# Editing a nanobody against ribonuclease YobL

Target, ribonuclease YobL from Streptococcus: MSIEKTNQSDLKVSMTKIENEHSSFNPNQRLEVNRESELKGEESALHEKTPLNQHDKQELKTETGWSESIVDNIRWKEEAAVYKGLNVIEKDVNGRAYFQRIDIDYNITDEFGKTNKERMLEGKAPLMDGKPVELHHIGQKQDSPLAELTHDEHKGNYRLLHEVPPQTSQIDRSAFAKEKANYWKMRGEEI

Starting nanobody, numbered sequentially along the chain: QVQLQESGGGLVQPGGSLRLSCAASGSDVSDYAMGWYRQVPGKERELVATILTDGSTHFADSARGRFTISRGNAKNTVYLQMNNLKPEDTAVYYCWSKKLNSPSPPTWGQGTQVTVSS

Predicted structure:
């Protein structure tokens, strides 16, 4: 039924679904709340992931300046578009590529009075919009490049950044927790 | 829309210094990140240095300690001071700029050649 908004047949292909269900989702509908995160994409969710071929990867490298390490781990054109929209720049840290944010306010404090710089020197992620910045594995492999994402960016782009339905994780969480703490300390020392 | 013009490249002996300039025009870039990449023939373009609108900077490991980056008072010009140059610094240096909060790809200059050779 055309819900209260007269929308279906008007070619606004804004359809997305956000909900707590298993994220293998997206297809086709959504409640008012979950539909409107602009995950109301204007096209069928079935076509939202377009694989990159080698020509696409070369164009992406030329356009963005991203390394082969980054580009080879990006799986879809739509995923690349997410990264292009982030306020990040690529940096190599000890042989591993990172998309590092260029918009962190290092002087904002948490609820305990610690600044983002102080948090980072202790191995904690800095806060943006009140939530810790998250490290996302580009390509979802233990050693793949990492992207610094706000919580909302990571959550709002989950389907474009991950395999859906979810695969068994290849990430050793204990090892990654140590890597994250070390990374944030090093990043904080460079500020 | 934004247009970037590099200058200051040239031939210099090992141990020498050069200062590159990048002038932006065509739009207000006061809220853009700006910086420098370089490319050696046959290799990938690599980041050298970035400066943000709040003055904070980021450097590739190969540049840290030898290069500094600064932004002019009007924020439309960015400078890369390169000291203690080595033959492996020989490359075409490209200025770039990236608009914050935008899906637009970065804008690149045409490049300026730096050659470190005796």
């Amino acid at each position: 039924m055309s819900i209260e908004k007269t929308n279906q047949s008007d070619l606004k292909v804004s359809m997305t679904k956000i909900e707590n269900e298993h994220s293998s989702f997206n297809p086709n509908q959504r409640l008012e709340v979950n539909r409107e995160s602009e995950l109301k994409g204007e096209e069928s969710a079935l076509h939202e992931k377009t694989p990159l071929n080698q020509h696409d990867k070369q164009e992406l490298k030329t356009e963005t300046g991203w390394s082969e390490s980054i580009v080879d781990n990006i799986r879809w054109k739509e995923e690349a578009a997410v990264y292009k929209g982030l306020n990040v720049i690529e940096k190599d840290v000890n042989g591993r590529a990172y998309f590092q944010r260029i918009d962190i306010d290092y002087n904002i404090t948490d609820e305990f009075g610690k600044t983002n710089k102080e948090r980072m020197l202790e191995g904690k992620a800095p806060l943006m919009d009140g939530k810790p910045v998250e490290l996302h594995h580009i390509g979802q492999k233990q050693d793949s490049p990492l992207a610094e994402l706000t919580h909302d960016e990571h959550k709002g782009n989950y389907r474009l950044l991950h395999e859906v339905p979810p695969q068994t994780s290849q990430i050793d969480r204990s090892a990654f927790a140590k890597e994250k703490a070390n990374y944030w300390k090093m990043r904080g020392e460079e500020i | 829309q934004v247009q970037l013009q590099e200058s200051g490249g040239g031939l210099v002996q090992p141990g020498g210094s050069l200062r590159l300039s990048c002038a932006a025009s065509g739009s207000d870039v006061s809220d853009y990140a700006m910086g420098w990449y370089r490319q050696v023939p046959g290799k990938e373009r690599e980041l050298v240095a970035t400066i943000l609108t709040d003055g904070s900077t980021h450097f590739a490991d190969s540049a840290r300690g030898r290069f500094t980056i600064s932004r002019g008072n009007a924020k439309n010009t960015v400078y890369l001071q390169m000291n203690n140059l080595k033959p492996e610094d020989t490359a075409v240096y490209y200025c770039w700029s990236k608009k914050l909060n935008s899906p637009s790809p970065p804008t690149w200059g045409q490049g300026t050649q730096v050659t470190v050779s005796s």

All structures and binding effects here are computed rather than measured.

## CDR2 and the CDR3 loop

Step 1. Do T50N, S102D and P105L make the binder–target association less stable?

Prediction: Yes, association becomes less stable, and no reliable pose emerges. In the parent, CDR2's T50 grazes target I89, while in CDR3, S102 skims target K84 and G85 and P105 rests on target E63. Losing proline's rigidity may loosen the loop, but the three edits cannot be separated.

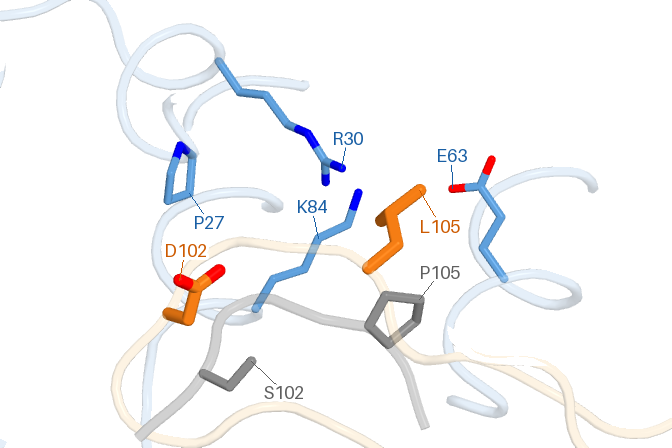
P105L and S102D with target P27, R30, E63 and K84; old side chains are gray, new ones orange and target residues blue. Here and below, any dashes link polar atoms that lie close in one sampled model; the text counts only contacts that most of the models share.

Step 2. How would you characterise the impact of L100H and P105A on the bound state?

Prediction: The bound state is strongly destabilised, leaving its geometry uncertain. CDR3's L100 lies against target N87 and I102, a partly nonpolar patch that may suit leucine better than histidine. Alanine also removes the proline ring that meets target E63.

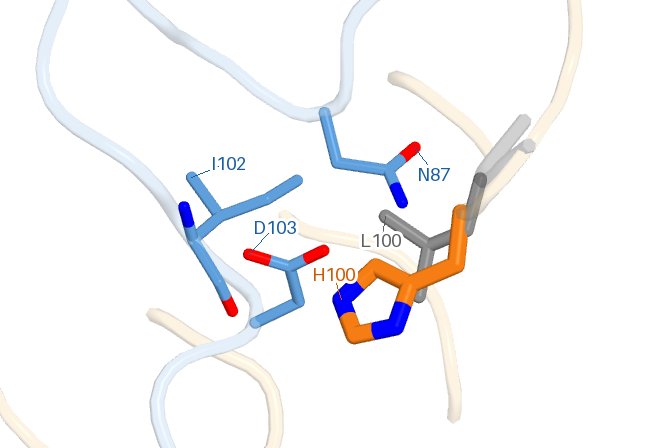
L100H with target N87, I102 and D103.

Step 3. What's the verdict on L52I and P103M?

Prediction: Very favourable: binding improves greatly, and this design becomes the parent. In CDR3, P103 only brushes target K84 and G85, whereas the longer, flexible methionine reaches target A81, plausibly adding hydrophobic contact. In CDR2, isoleucine touches target I102 more lightly than leucine does. Framework D61 also gains a salt bridge to target K91. Neither edit can take sole credit.

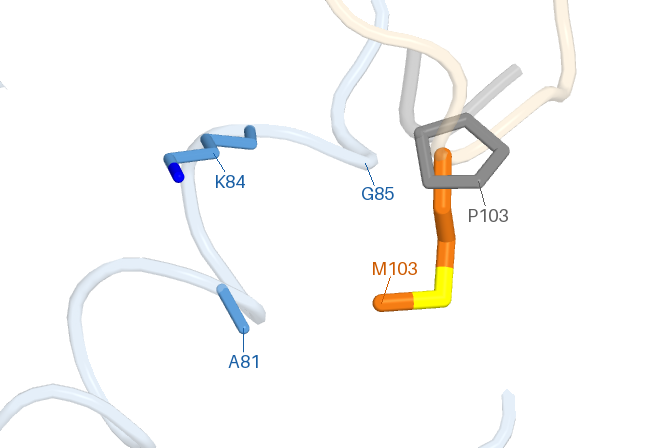
P103M with target A81, K84 and G85.

Step 4. Do N101W and S102R weaken the association?

Prediction: Yes, severely, and the nanobody has no dependable placement. CDR3's N101 hydrogen-bonds to target N87 through both backbone and side chain. Tryptophan cannot reproduce that amide's pairing, and arginine adds bulk and positive charge near target K84. Either could be responsible.

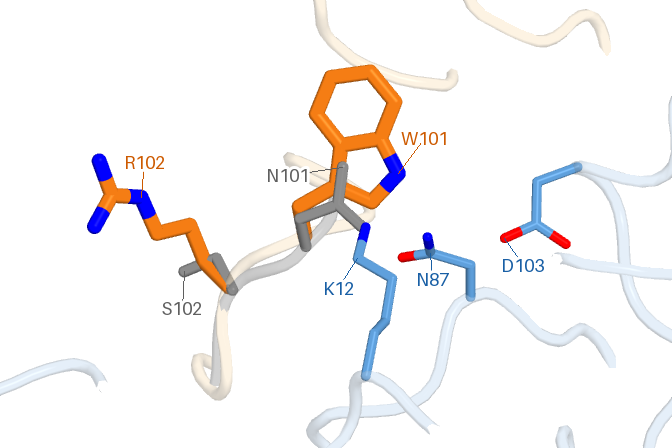
N101W and S102R laid onto the parent's pose, with target K12, N87 and D103.

Step 5. How do T50E, F59L and S102N affect the bound state?

Prediction: It is greatly destabilised, with no clear pose. In the current parent, T50 packs against target I89, an unpromising neighbour for a charged glutamate. CDR2's F59 bonds to target K91 through its backbone, which leucine could in principle preserve, and S102 makes only glancing contact. The individual effects remain unresolved.

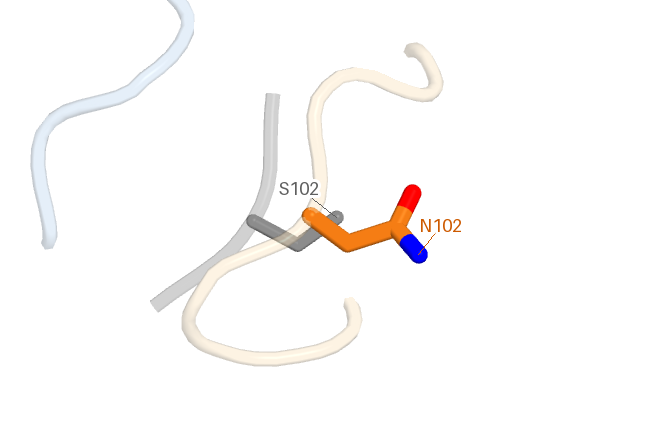
S102N laid onto the parent's pose, with no target residue close enough to draw.

Step 6. What's the verdict on H58N and K98G?

Prediction: Very unfavourable, with much weaker binding and an unresolved pose. CDR2's H58 contacts target I89, Q100 and I102 and hydrogen-bonds to Q100; the smaller asparagine may cover less of that surface. In CDR3, glycine removes the side chain with which K98 bonds to the backbone of target K84.

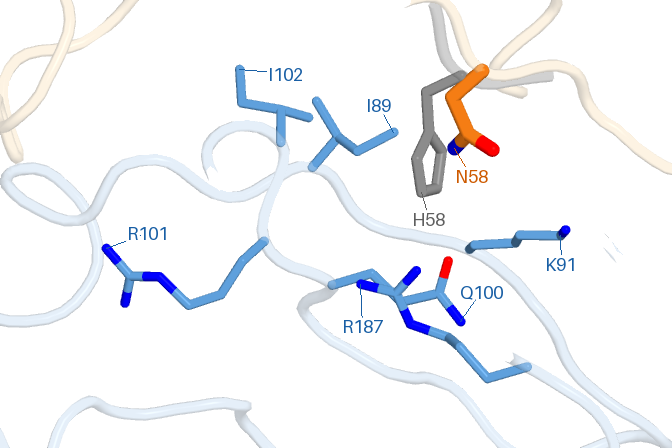
H58N laid onto the parent's pose, with target residues including I89, Q100 and I102.

Step 7. Do W96V and P105H make the complex less stable?

Prediction: Yes, far less stable, and no convincing arrangement is found. W96, at the base of CDR3, lays its large ring against target I89, and valine probably falls short. Histidine replaces the proline on target E63. Every replacement of P105 so far accompanies a loss, but always alongside other edits.

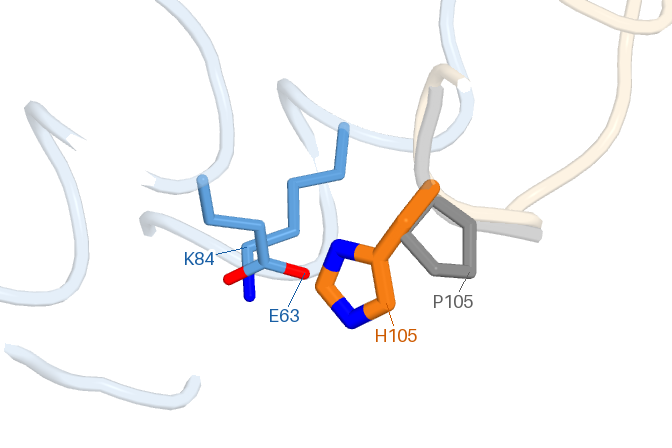
P105H laid onto the parent's pose, with target E63 and K84.

## Around target N87, I89 and I102

Step 8. What impact do I52V and L100R have on the bound state?

Prediction: The bound state is destabilised. Valine sits more closely on target I102 than isoleucine does, but arginine gives up leucine's packing on target N87 and I102, merely grazing N87 and D103. A nonpolar side chain seems better suited there. The framework also loses two salt bridges, E44 to target K61 and D61 to target K91, and L47 leaves target I89.

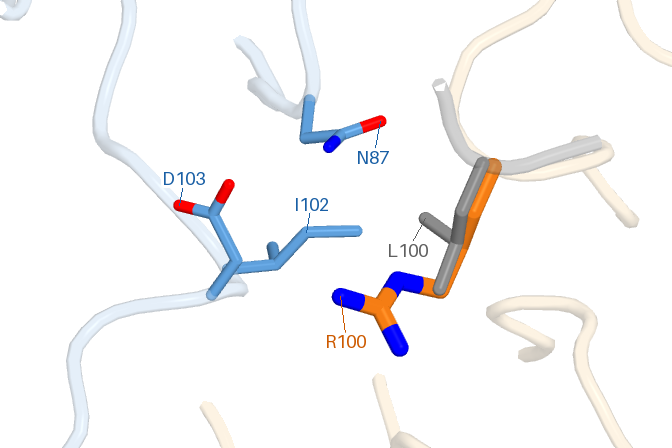
L100R with target N87, I102 and D103.

Step 9. What's the verdict on T50E and F59P?

Prediction: Highly unfavourable, with far weaker binding. Glutamate still packs on target I89, probably at a cost for placing charge against hydrocarbon. Proline, which has no backbone NH, loses F59's hydrogen bond to target K91. The same two salt bridges disappear, as does binder H58's contact with I89. New packing by binder Y37 on I89 and M103 on target G85 evidently does not compensate.

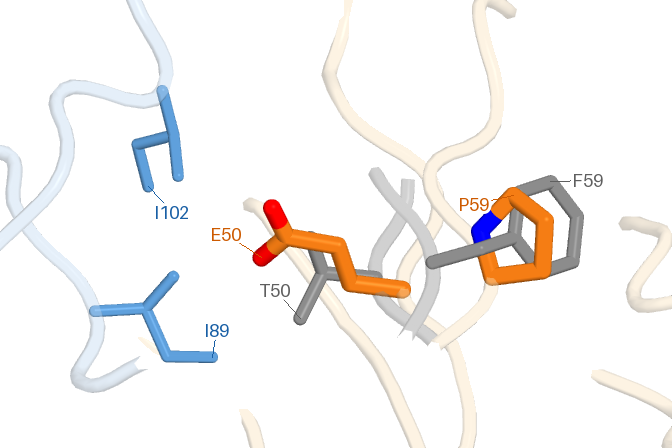
T50E and F59P with target I89 and I102.

Step 10. Do I52L, N101L and M103P destabilise the association?

Prediction: Yes, greatly, and the pose becomes uncertain. Two edits undo step 3, removing the methionine that meets target A81, so this variant differs from the start only by N101L. Leucine resembles asparagine in size but has no side-chain hydrogen-bonding groups, suggesting that the pairing with target N87 helps seat CDR3.

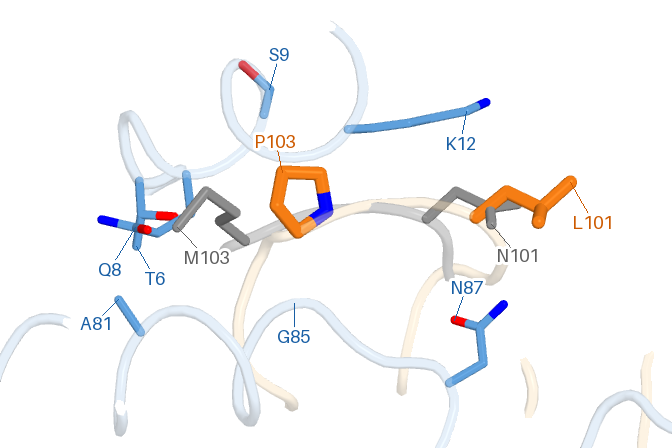
M103P and N101L with target residues including A81, G85 and N87.

Step 11. How would you describe the effect of A33G and I52H on the bound state?

Prediction: It is heavily destabilised, without a trustworthy pose. CDR1's A33 and CDR2's I52 both lightly touch target I102. Glycine removes a methyl group and histidine introduces a polar ring, perhaps spoiling a nonpolar fit, though such faint contacts hardly explain so large a loss.

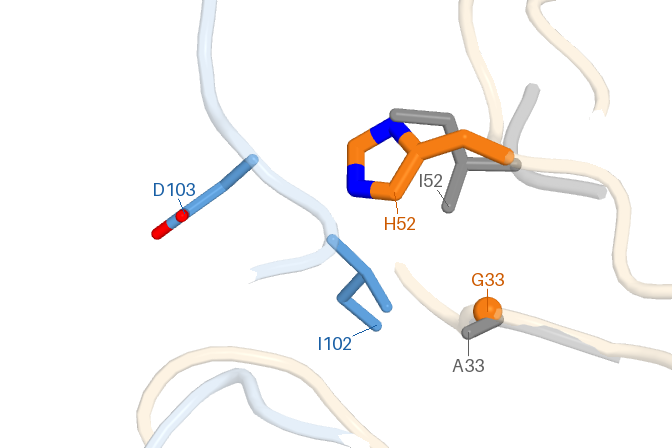
I52H and A33G with target I102 and D103.

Step 12. What's the verdict on F59Y, K98W and L100T?

Prediction: Very unfavourable: binding weakens sharply and no firm pose remains. Tyrosine adds only a hydroxyl to F59, whose bond to target K91 uses the backbone. The CDR3 edits look more disruptive: tryptophan replaces the amine that reaches target K84's backbone, and threonine offers target N87 and I102 less nonpolar surface than leucine.

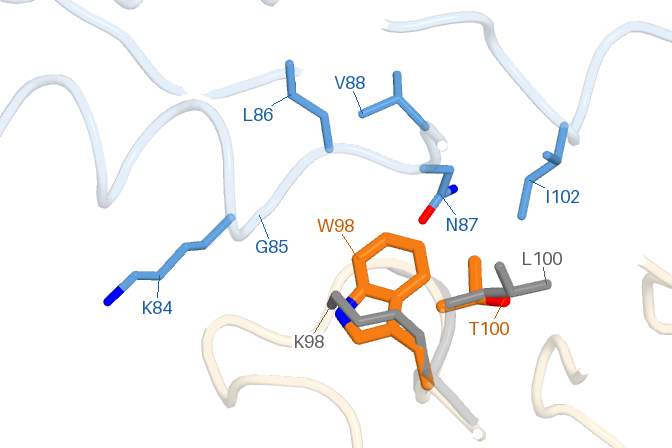
K98W and L100T laid onto the parent's pose, with target residues including K84, N87 and I102.

## The CDR loops and neighbouring framework

Step 13. Do T50Y, M103Y and S104Q make the association less stable?

Prediction: No, it becomes more stable, and all three carry into the new parent. Y50 spans target I89 and I102, where threonine reaches only I89, so a broad ring plausibly suits this hydrophobic pair. Y103 rests on target G85 instead of A81, while binder position 104 makes no lasting contact before or after.

Framework Y37 gains a hydrogen bond to target E90's backbone, and L47 shifts from target I89 to K91. Binder H58 leaves I89 and F59 loses its bond to K91, so those contacts appear dispensable.

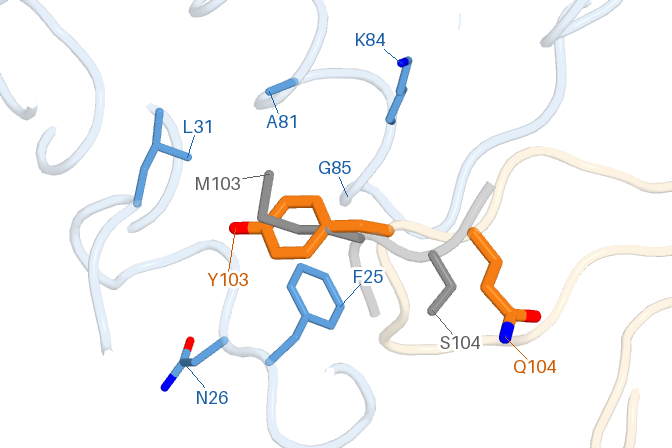
M103Y and S104Q with target residues including F25, N26, A81 and G85.

Step 14. How do Y50F, I52F and S102E affect the bound state?

Prediction: It is strongly destabilised, and its geometry is unclear. F50 keeps a ring for target I89 and I102 but drops the hydroxyl. F52 may crowd I102, and glutamate puts charge where serine skims target K84 and G85. The parent's contacts do not single out a cause.

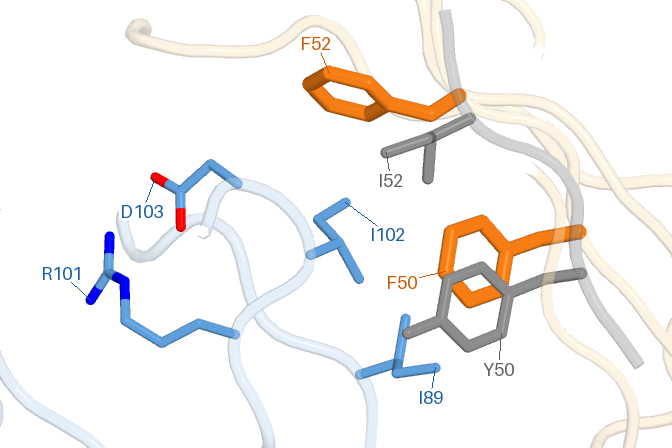
Y50F and I52F with target I89, R101, I102 and D103.

Step 15. What's the verdict on V29I and Y32H?

Prediction: Favourable: binding improves, and both edits are kept. Neither CDR1 position has a stable target contact before or after, so the effect is presumably indirect, perhaps through loop shape. Framework Y37 and L47 now pack on target I89, and binder Y103 gains a hydrogen bond to target N26's backbone.

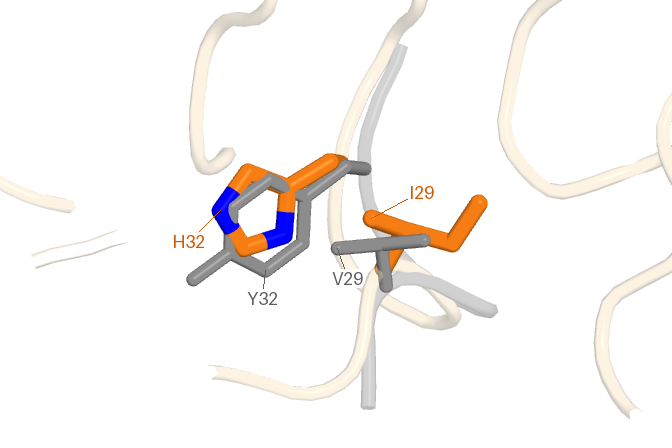
V29I and Y32H, with no target residue close enough to draw.

## What the target wants

The best design comes from step 15 and carries V29I, Y32H, T50Y, L52I, P103Y and S104Q. Its modelled interface is confident, and it is predicted to bind far better than the start.

Final sequence: QVQLQESGGGLVQPGGSLRLSCAASGSDISDHAMGWYRQVPGKERELVAYIITDGSTHFADSARGRFTISRGNAKNTVYLQMNNLKPEDTAVYYCWSKKLNSYQPPTWGQGTQVTVSS

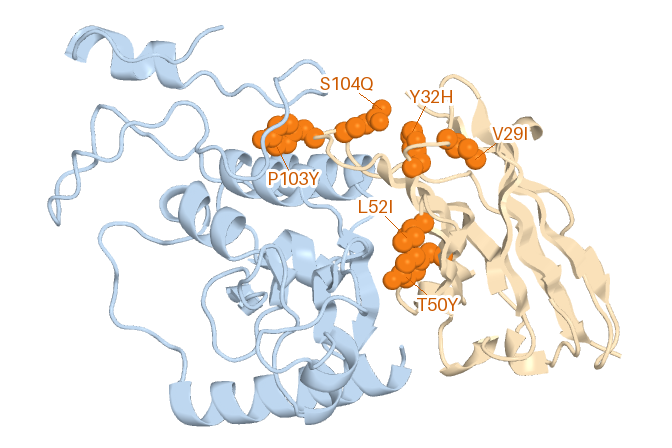
The final complex, target pale blue and binder pale orange, with side chains that differ from the start as orange spheres.

The predictions favour aromatic and aliphatic cover for target I89 and I102. Binder Y37, L47, Y50 and W96 meet the former, and A33, Y50, I52 and L100 the latter.

In CDR3, they favour an amide at 101 to pair with target N87, lysine at 98 for target K84's backbone, and a large side chain at 103, where tyrosine reaches target F25, N26 and G85. Binder P105, P106 and W108 line target E63 to G65, and framework E44 meets target S67 and E68.

They disfavour charge at binder positions 50 and 100, shrinking W96, rings at 52, and replacing K98, N101, S102 or P105. These edits come in combinations, so each warning is tentative.